User: The target is a bacterial excisionase.

Target sequence: MTNLALVNLDDLKVLMSEQAIPNEVWGTKQVADFLRISISTCKKEAISGNIPAVKVGAEWKFSSIALFEHVVRRKLKS

Starting minibinder sequence: NNDNLPEDERLRRALVDVLIYVLRRFLEQLKKQPLSRRALGSALRLADALEELSDSPEAQATVKRVRDAVAAQ

A model of the two together, with the target as the first chain:
Amino acid sequence: MTNLALVNLDDLKVLMSEQAIPNEVWGTKQVADFLRISISTCKKEAISGNIPAVKVGAEWKFSSIALFEHVVRRKLKS
Amino acid sequence: NNDNLPEDERLRRALVDVLIYVLRRFLEQLKKQPLSRRALGSALRLADALEELSDSPEAQATVKRVRDAVAAQ
Repeated sequence: MTNLALVNLDDLKVLMSEQAIPNEVWGTKQVADFLRISISTCKKEAISGNIPAVKVGAEWKFSSIALFEHVVRRKLKS
Repeated sequence: NNDNLPEDERLRRALVDVLIYVLRRFLEQLKKQPLSRRALGSALRLADALEELSDSPEAQATVKRVRDAVAAQ
């Protein structure tokens, strides 16, 4: 068990609901840069459903807020 | 690229990156408009978590900036 429980999803949600952090639509490059992974890996994770994404035409699109929640939720999934 | 990092380390790094990004955006938004005490409290708790998860200069600077900005409110 890791000590990642220090990050409280409810605190992130408060910042979102009070518009302290806006939602943005990110492309694959922005997500790959953010997660420090290759574009190829990011696309693979989107295709497999490991990262929340939708395909619009030929491009993957990501919600920045959904990505943040996904990262935090992975440690809180229990 | 760090595709081969252990899952726990990748998760910790991703959490640190989320916290730094979110708190920087909080600081930008606070410059534009006052935010509720609830939002300020949540930002402080996220900064506390960031301090526990990372010793990097970027994390330390972010924590200090958040604490200073909230104290100035």

All structures and effects on binding here are computed rather than measured.

Binder Phe26 rests against target Leu15. What is the verdict on Phe26 to Gln: tighter, looser or the same binding?

Reply: About the same, by prediction. Gln26 still meets target Leu15 and also reaches Gln19, while binder Asp3 loses its hydrogen bond to target Thr41. The aromatic ring seems dispensable. The starting design remains the parent, the best so far.

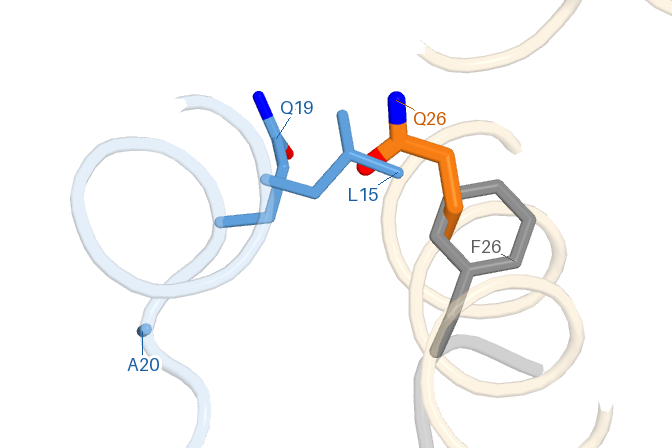
Phe26 to Gln, with the old side chain gray, the new one orange, and target Leu15, Gln19 and Ala20 blue. Only one of the repeated predictions is pictured each time, with dashes for its possible hydrogen bonds; the text follows the consensus of the predictions, so the two can differ.

User: Binder Gln33 has no steady target contact, and Arg38 lies against target Val14. Should Gln33 to Leu with Arg38 to Phe go into affinity maturation?

Reply: Optional; predicted binding seems unaffected. Leu33 finds no lasting partner and Phe38 only grazes target Val14, so probably little of the added nonpolar surface is buried. Binder Gln29 gains a hydrogen bond to the backbone of target Gln19. The parent stays.

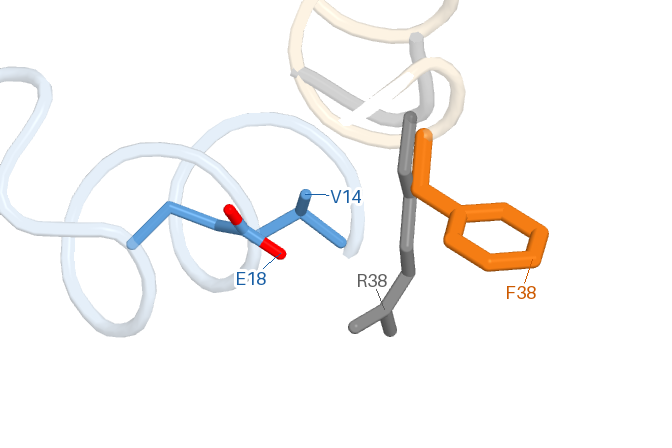
Arg38 to Phe, beside target Val14 and Glu18.

User: Binder Leu5 sits in a loop without a steady target contact. True or false: Leu5 to Ala would favor binding.

Reply: False; binding is expected to be unaffected. Ala5 also stays free of the target, which may explain the tolerance, although binder Asp3 loses its hydrogen bond to target Thr41 and binder Ala14 leaves target Val71. Leu5 is retained.

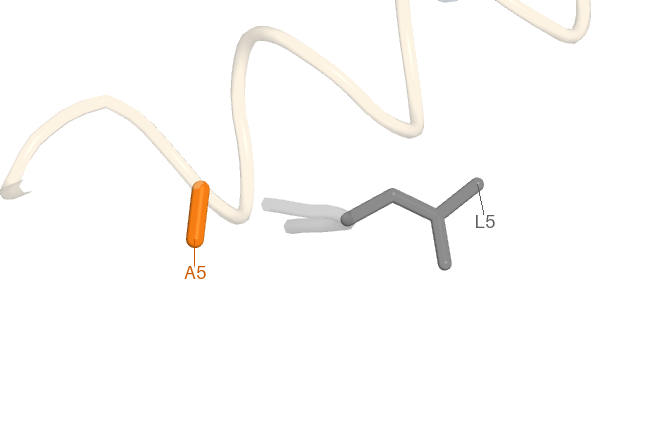
Leu5 to Ala, with the old binder overlaid on the new pose and no target residue near enough to draw.

User: Leu46, in the binder's second helix, touches target Asp11 and Leu15. Does Leu46 to Arg improve complementarity?

Reply: No, predicted binding worsens greatly. The variant cannot be placed reliably, so its contacts are unknown. Arginine might seem a partner for target Asp11, but burying a long, charged side chain beside target Leu15 probably costs too much. Leu46 stays.

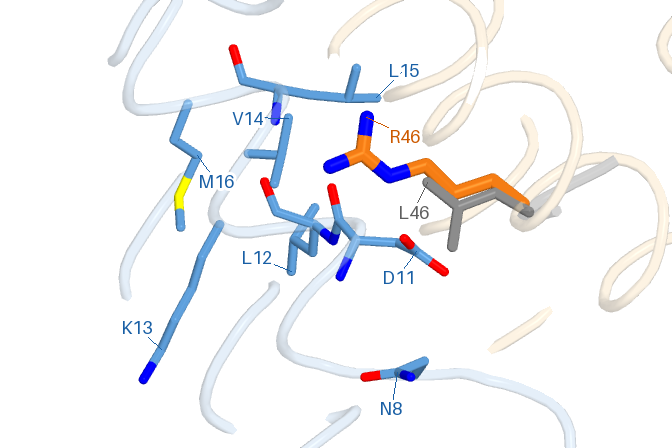
Leu46 to Arg, overlaid on the parent's pose near target Asp11, Leu12 and Leu15.

User: Binder Leu15 contacts target Val7, Val71, Val72 and Lys75, while binder loop residue Leu35 just brushes target Glu18. Leu15 to Ile with Leu35 to Phe: tighter, looser or the same?

Reply: Tighter, as modelled, and this becomes the parent. Ile15 keeps only target Val7 and Lys75, while Phe35 settles against target Glu18 and Ala20. The hydrogen bond to target Thr41 and binder Ala14's contact with target Val71 disappear. The larger ring may cover the surface better, but neither mutation is tested alone.

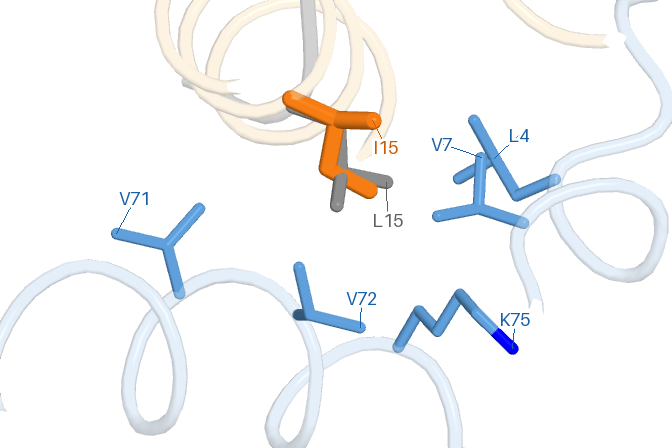
Leu15 to Ile, among target Leu4, Val7, Val71, Val72 and Lys75.

User: Arg25, in the binder's first helix, forms a salt bridge with target Glu24. Should Arg25 to Ser go into affinity maturation?

Reply: Yes; it is predicted to boost binding. Ser25 hydrogen bonds to the backbone of target Ala20, and binder Phe26 gains a backbone-to-backbone bond with that same residue. A small, uncharged polar side chain may let this target loop come closer, outweighing the lost salt bridge. This is the new parent.

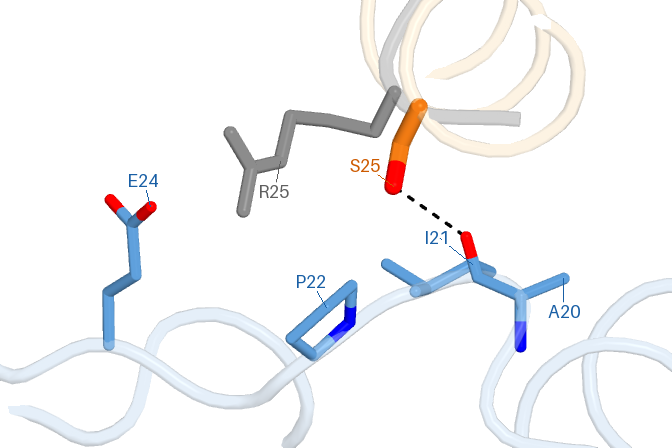
Arg25 to Ser, beside target Ala20, Ile21, Pro22 and Glu24.

User: Binder Arg38 meets target Val14, and binder Leu46 meets target Asp11 and Leu15. True or false: Arg38 to Ile with Leu46 to Asn would favor binding.

Reply: False; the pair is predicted to disfavor binding strongly and is dropped. No dependable bound arrangement emerges. Since position 38 tolerates phenylalanine and position 46 rejects arginine, polar Asn46 is the likelier cause, though this variant cannot separate the two.

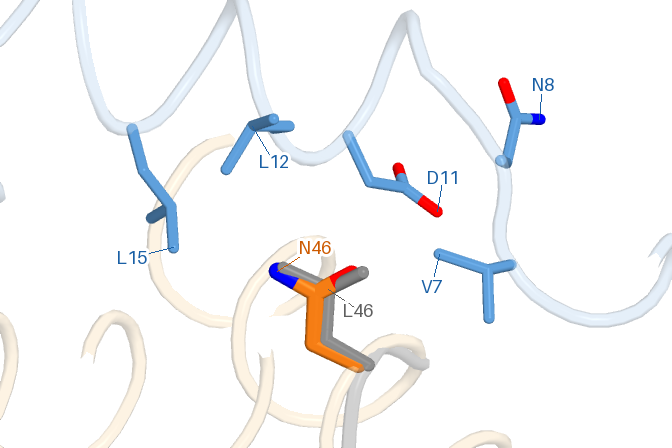
Leu46 to Asn, overlaid on the parent's pose near target Val7, Asp11, Leu12 and Leu15.

User: Binder Gln33 now hydrogen bonds to the backbone of target Glu18. Binder Ser42 sits against target Asp11 and Val14, hydrogen bonding to the aspartate. Does Gln33 to Arg with Ser42 to Tyr improve the fit?

Reply: No, computed binding is far worse, so the parent stands. Arg33 keeps the backbone bond, whereas Tyr42 touches the same neighbors without serine's hydrogen bond. Binder Ala39 gains contact with target Glu18, but binder Phe26 loses its bond to target Ala20, and binder Ala49 leaves target Val7. The bulky tyrosine may displace the second helix, although Arg33 could contribute.

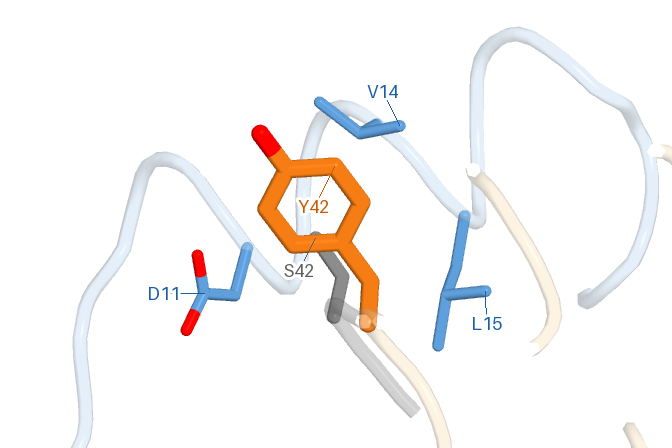
Ser42 to Tyr, against target Asp11, Val14 and Leu15.

User: Binder Gln29 lies along target Ala20 and Pro22. Is Gln29 to Lys tighter, looser or the same?

Reply: Much the same in the prediction. Lys29 keeps target Ala20 but not Pro22. Binder Arg12 loses target Leu4, and binder Phe26 its backbone bond. Lysine's aliphatic stem probably substitutes adequately for glutamine's. The parent is unchanged.

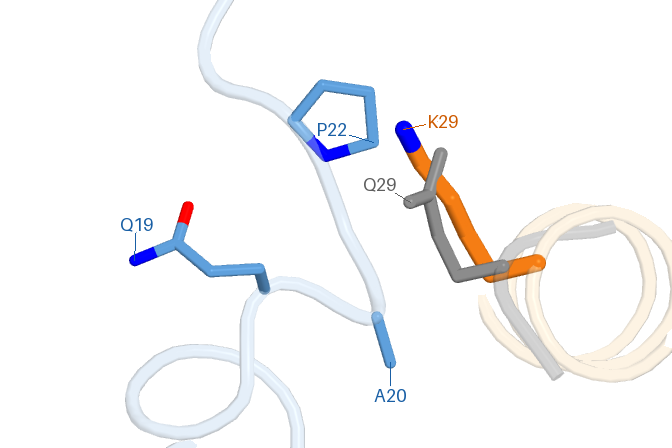
Gln29 to Lys, near target Gln19, Ala20 and Pro22.

User: Binder Glu7 has no stable target contact in this parent. Binder Asp17 touches target Phe34 and forms a salt bridge with target Arg36. Should Glu7 to Pro with Asp17 to Glu go forward?

Reply: Yes; the pair seems to boost modelled binding and gives the new parent. Pro7 makes no steady contact, and Glu17 keeps both partners. Binder Arg13 is no longer near the like-charged target Arg36, though binder Phe26 loses its backbone bond. Less repulsion, glutamate's longer reach or proline steadying the start of the helix could each help; the contacts do not settle which.

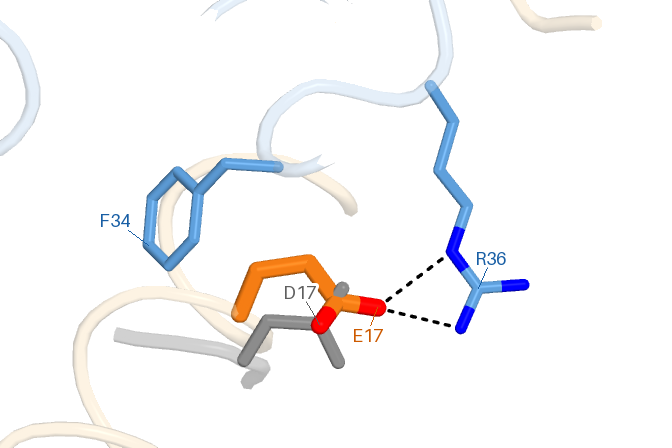
Asp17 to Glu, with target Phe34 and Arg36.

User: Binder loop residue Asp3 touches target Ile37 and hydrogen bonds to target Ser38 and Thr41. True or false: Asp3 to Glu would favor binding.

Reply: False; predicted binding holds level. Glu3 loses target Ile37 but preserves the hydrogen bonds, suggesting that either length of acidic side chain serves. Asp3 stays.

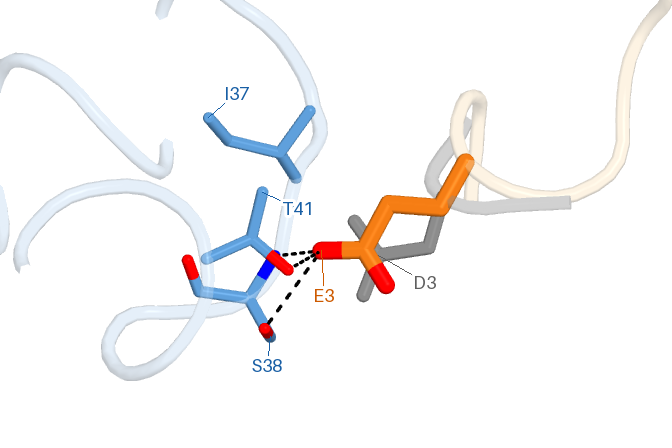
Asp3 to Glu, beside target Ile37, Ser38 and Thr41.

User: In the binder's first helix, Val18 nestles against target Phe34, Phe68 and Val71, and Ser25 hydrogen bonds to the backbone of target Ala20. Does Val18 to Lys with Ser25 to Asp improve complementarity?

Reply: No, predicted binding worsens sharply, and both mutations are dropped. Lys18 hydrogen bonds to target Ser64 but keeps only Phe68 of the three nonpolar partners. Asp25 loses the backbone bond and lies against target Ile21 and Pro22, near the like-charged Glu24. Binder Asn2 lets go of the target, and new contacts, including a salt bridge from binder Asp8 to target Lys75, do not compensate. A buried charge at 18 and repulsion at 25 are both plausible causes.

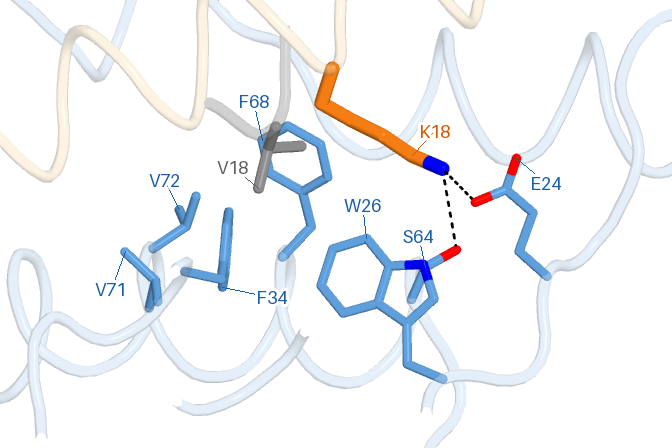
Val18 to Lys, among target Phe34, Ser64, Phe68 and Val71.

User: Binder Ile15 now contacts target Leu4 and Lys75, while binder Gly41 has no regular target partner. Ile15 to Leu with Gly41 to Ala: tighter, looser or the same?

Reply: Essentially the same, as computed, and the parent is kept. Leu15 adds target Val7, Val71 and Val72, while Ala41 stays off the interface. More contacts need not mean a better design. This also hints that binder Phe35 drives the earlier gain, though Ala41 clouds the comparison.

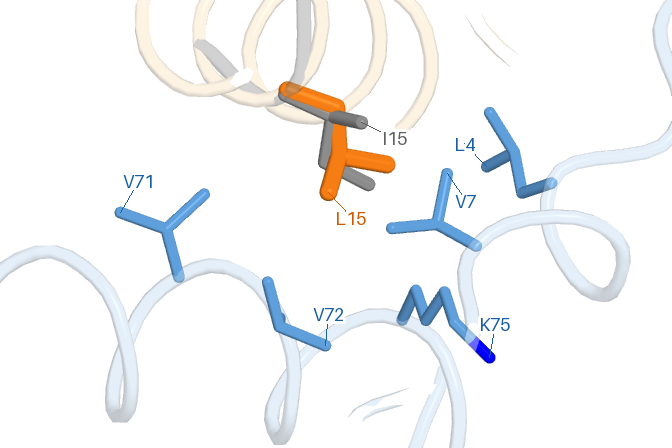
Ile15 to Leu, among target Leu4, Val7, Val71, Val72 and Lys75.

User: Glu52, in the binder's second helix, leans on target Leu6. Should Glu52 to His go into affinity maturation?

Reply: Optional; modelled binding seems unaffected. His52 meets the same leucine, suggesting that this contact does not need a negative charge. The parent keeps Glu52.

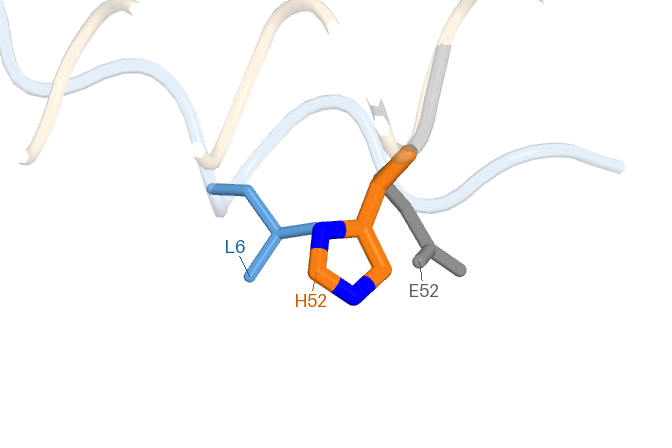
Glu52 to His, beside target Leu6.

User: Binder Leu46 still touches target Asp11 and Leu15. True or false: Leu46 to Trp would favor binding.

Reply: False; it is predicted to disfavor binding, so leucine stays. Trp46 keeps target Asp11, trades Leu15 for Val7, Leu12 and Val72, and hydrogen bonds to the backbone of Asn8. Binder Tyr21 and Ser42 gain contacts, but binder Leu11 and Arg12 lose target Leu4, and binder Ala49 loses target Val7. The ring is probably too large to fit without shifting the helices.

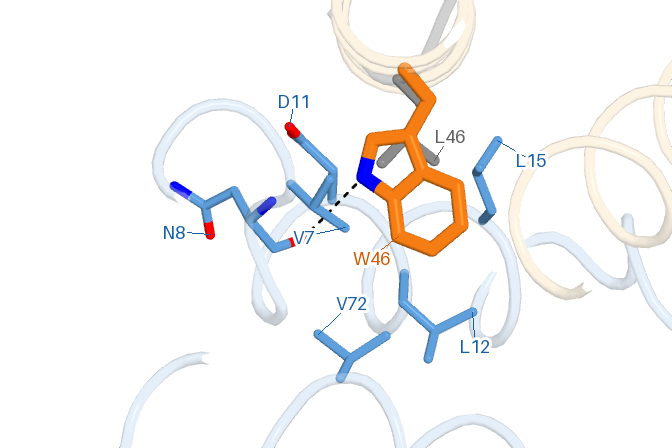
Leu46 to Trp, among target Val7, Asn8, Asp11, Leu12, Leu15 and Val72.

User: Binder Asn2 touches target Arg36 and hydrogen bonds to the backbones of target Leu35 and Arg36. Binder Tyr21 rests on target Trp26, Phe34 and Phe68. Does Asn2 to Gln with Tyr21 to Glu improve the fit?

Reply: No, computed binding worsens, and the parent stands. Gln2 loses the bond to target Leu35, and Glu21 loses target Trp26. Binder Ser25 gains target Ile21, while binder Arg13 again approaches target Arg36. A carboxylate probably suits this aromatic patch poorly, though Gln2 may share the blame.

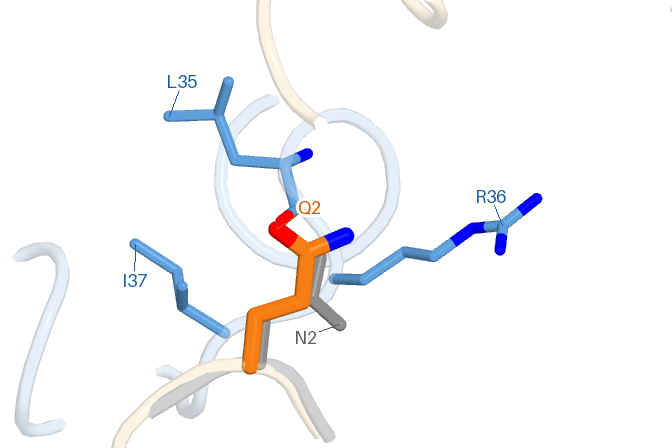
Asn2 to Gln, beside target Leu35, Arg36 and Ile37.

User: Which variant ranks best overall?

Reply: The current parent, predicted to bind far better than the start. It carries Glu7 to Pro, Leu15 to Ile, Asp17 to Glu, Arg25 to Ser and Leu35 to Phe.

Final sequence: NNDNLPPDERLRRAIVEVLIYVLRSFLEQLKKQPFSRRALGSALRLADALEELSDSPEAQATVKRVRDAVAAQ

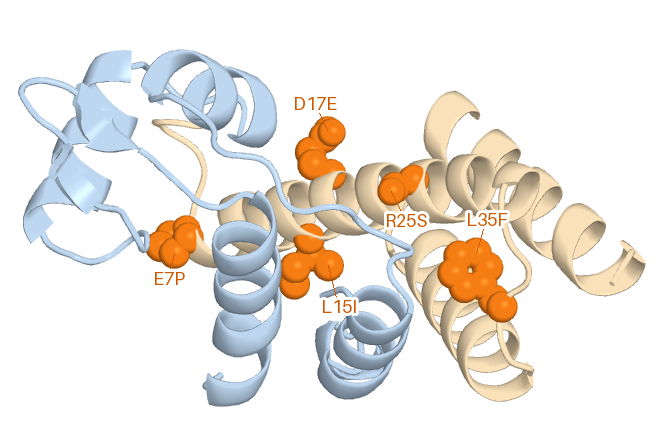
The final complex, with the target pale blue, the binder pale orange and the side chains that differ from the start as orange spheres.

User: What does this target want from a binder?

Reply: The predictions favor a nonpolar center: binder Val18 and Tyr21 on target Phe34 and Phe68, and a medium-sized Leu46 against target Leu15. Around it they favor small hydrogen bonders, Ser25 for the backbone of target Ala20 and Ser42 for target Asp11. They also support acidic side chains at binder position 17, facing target Arg36, and position 3, facing target Ser38 and Thr41, and probably a ring at 35 over target Glu18 and Ala20.

They argue against charged, polar or oversized residues at binder position 46, charges at 18 and 21, either arginine or aspartate at 25, and bulk at 42, although several of these warnings rest on paired mutations.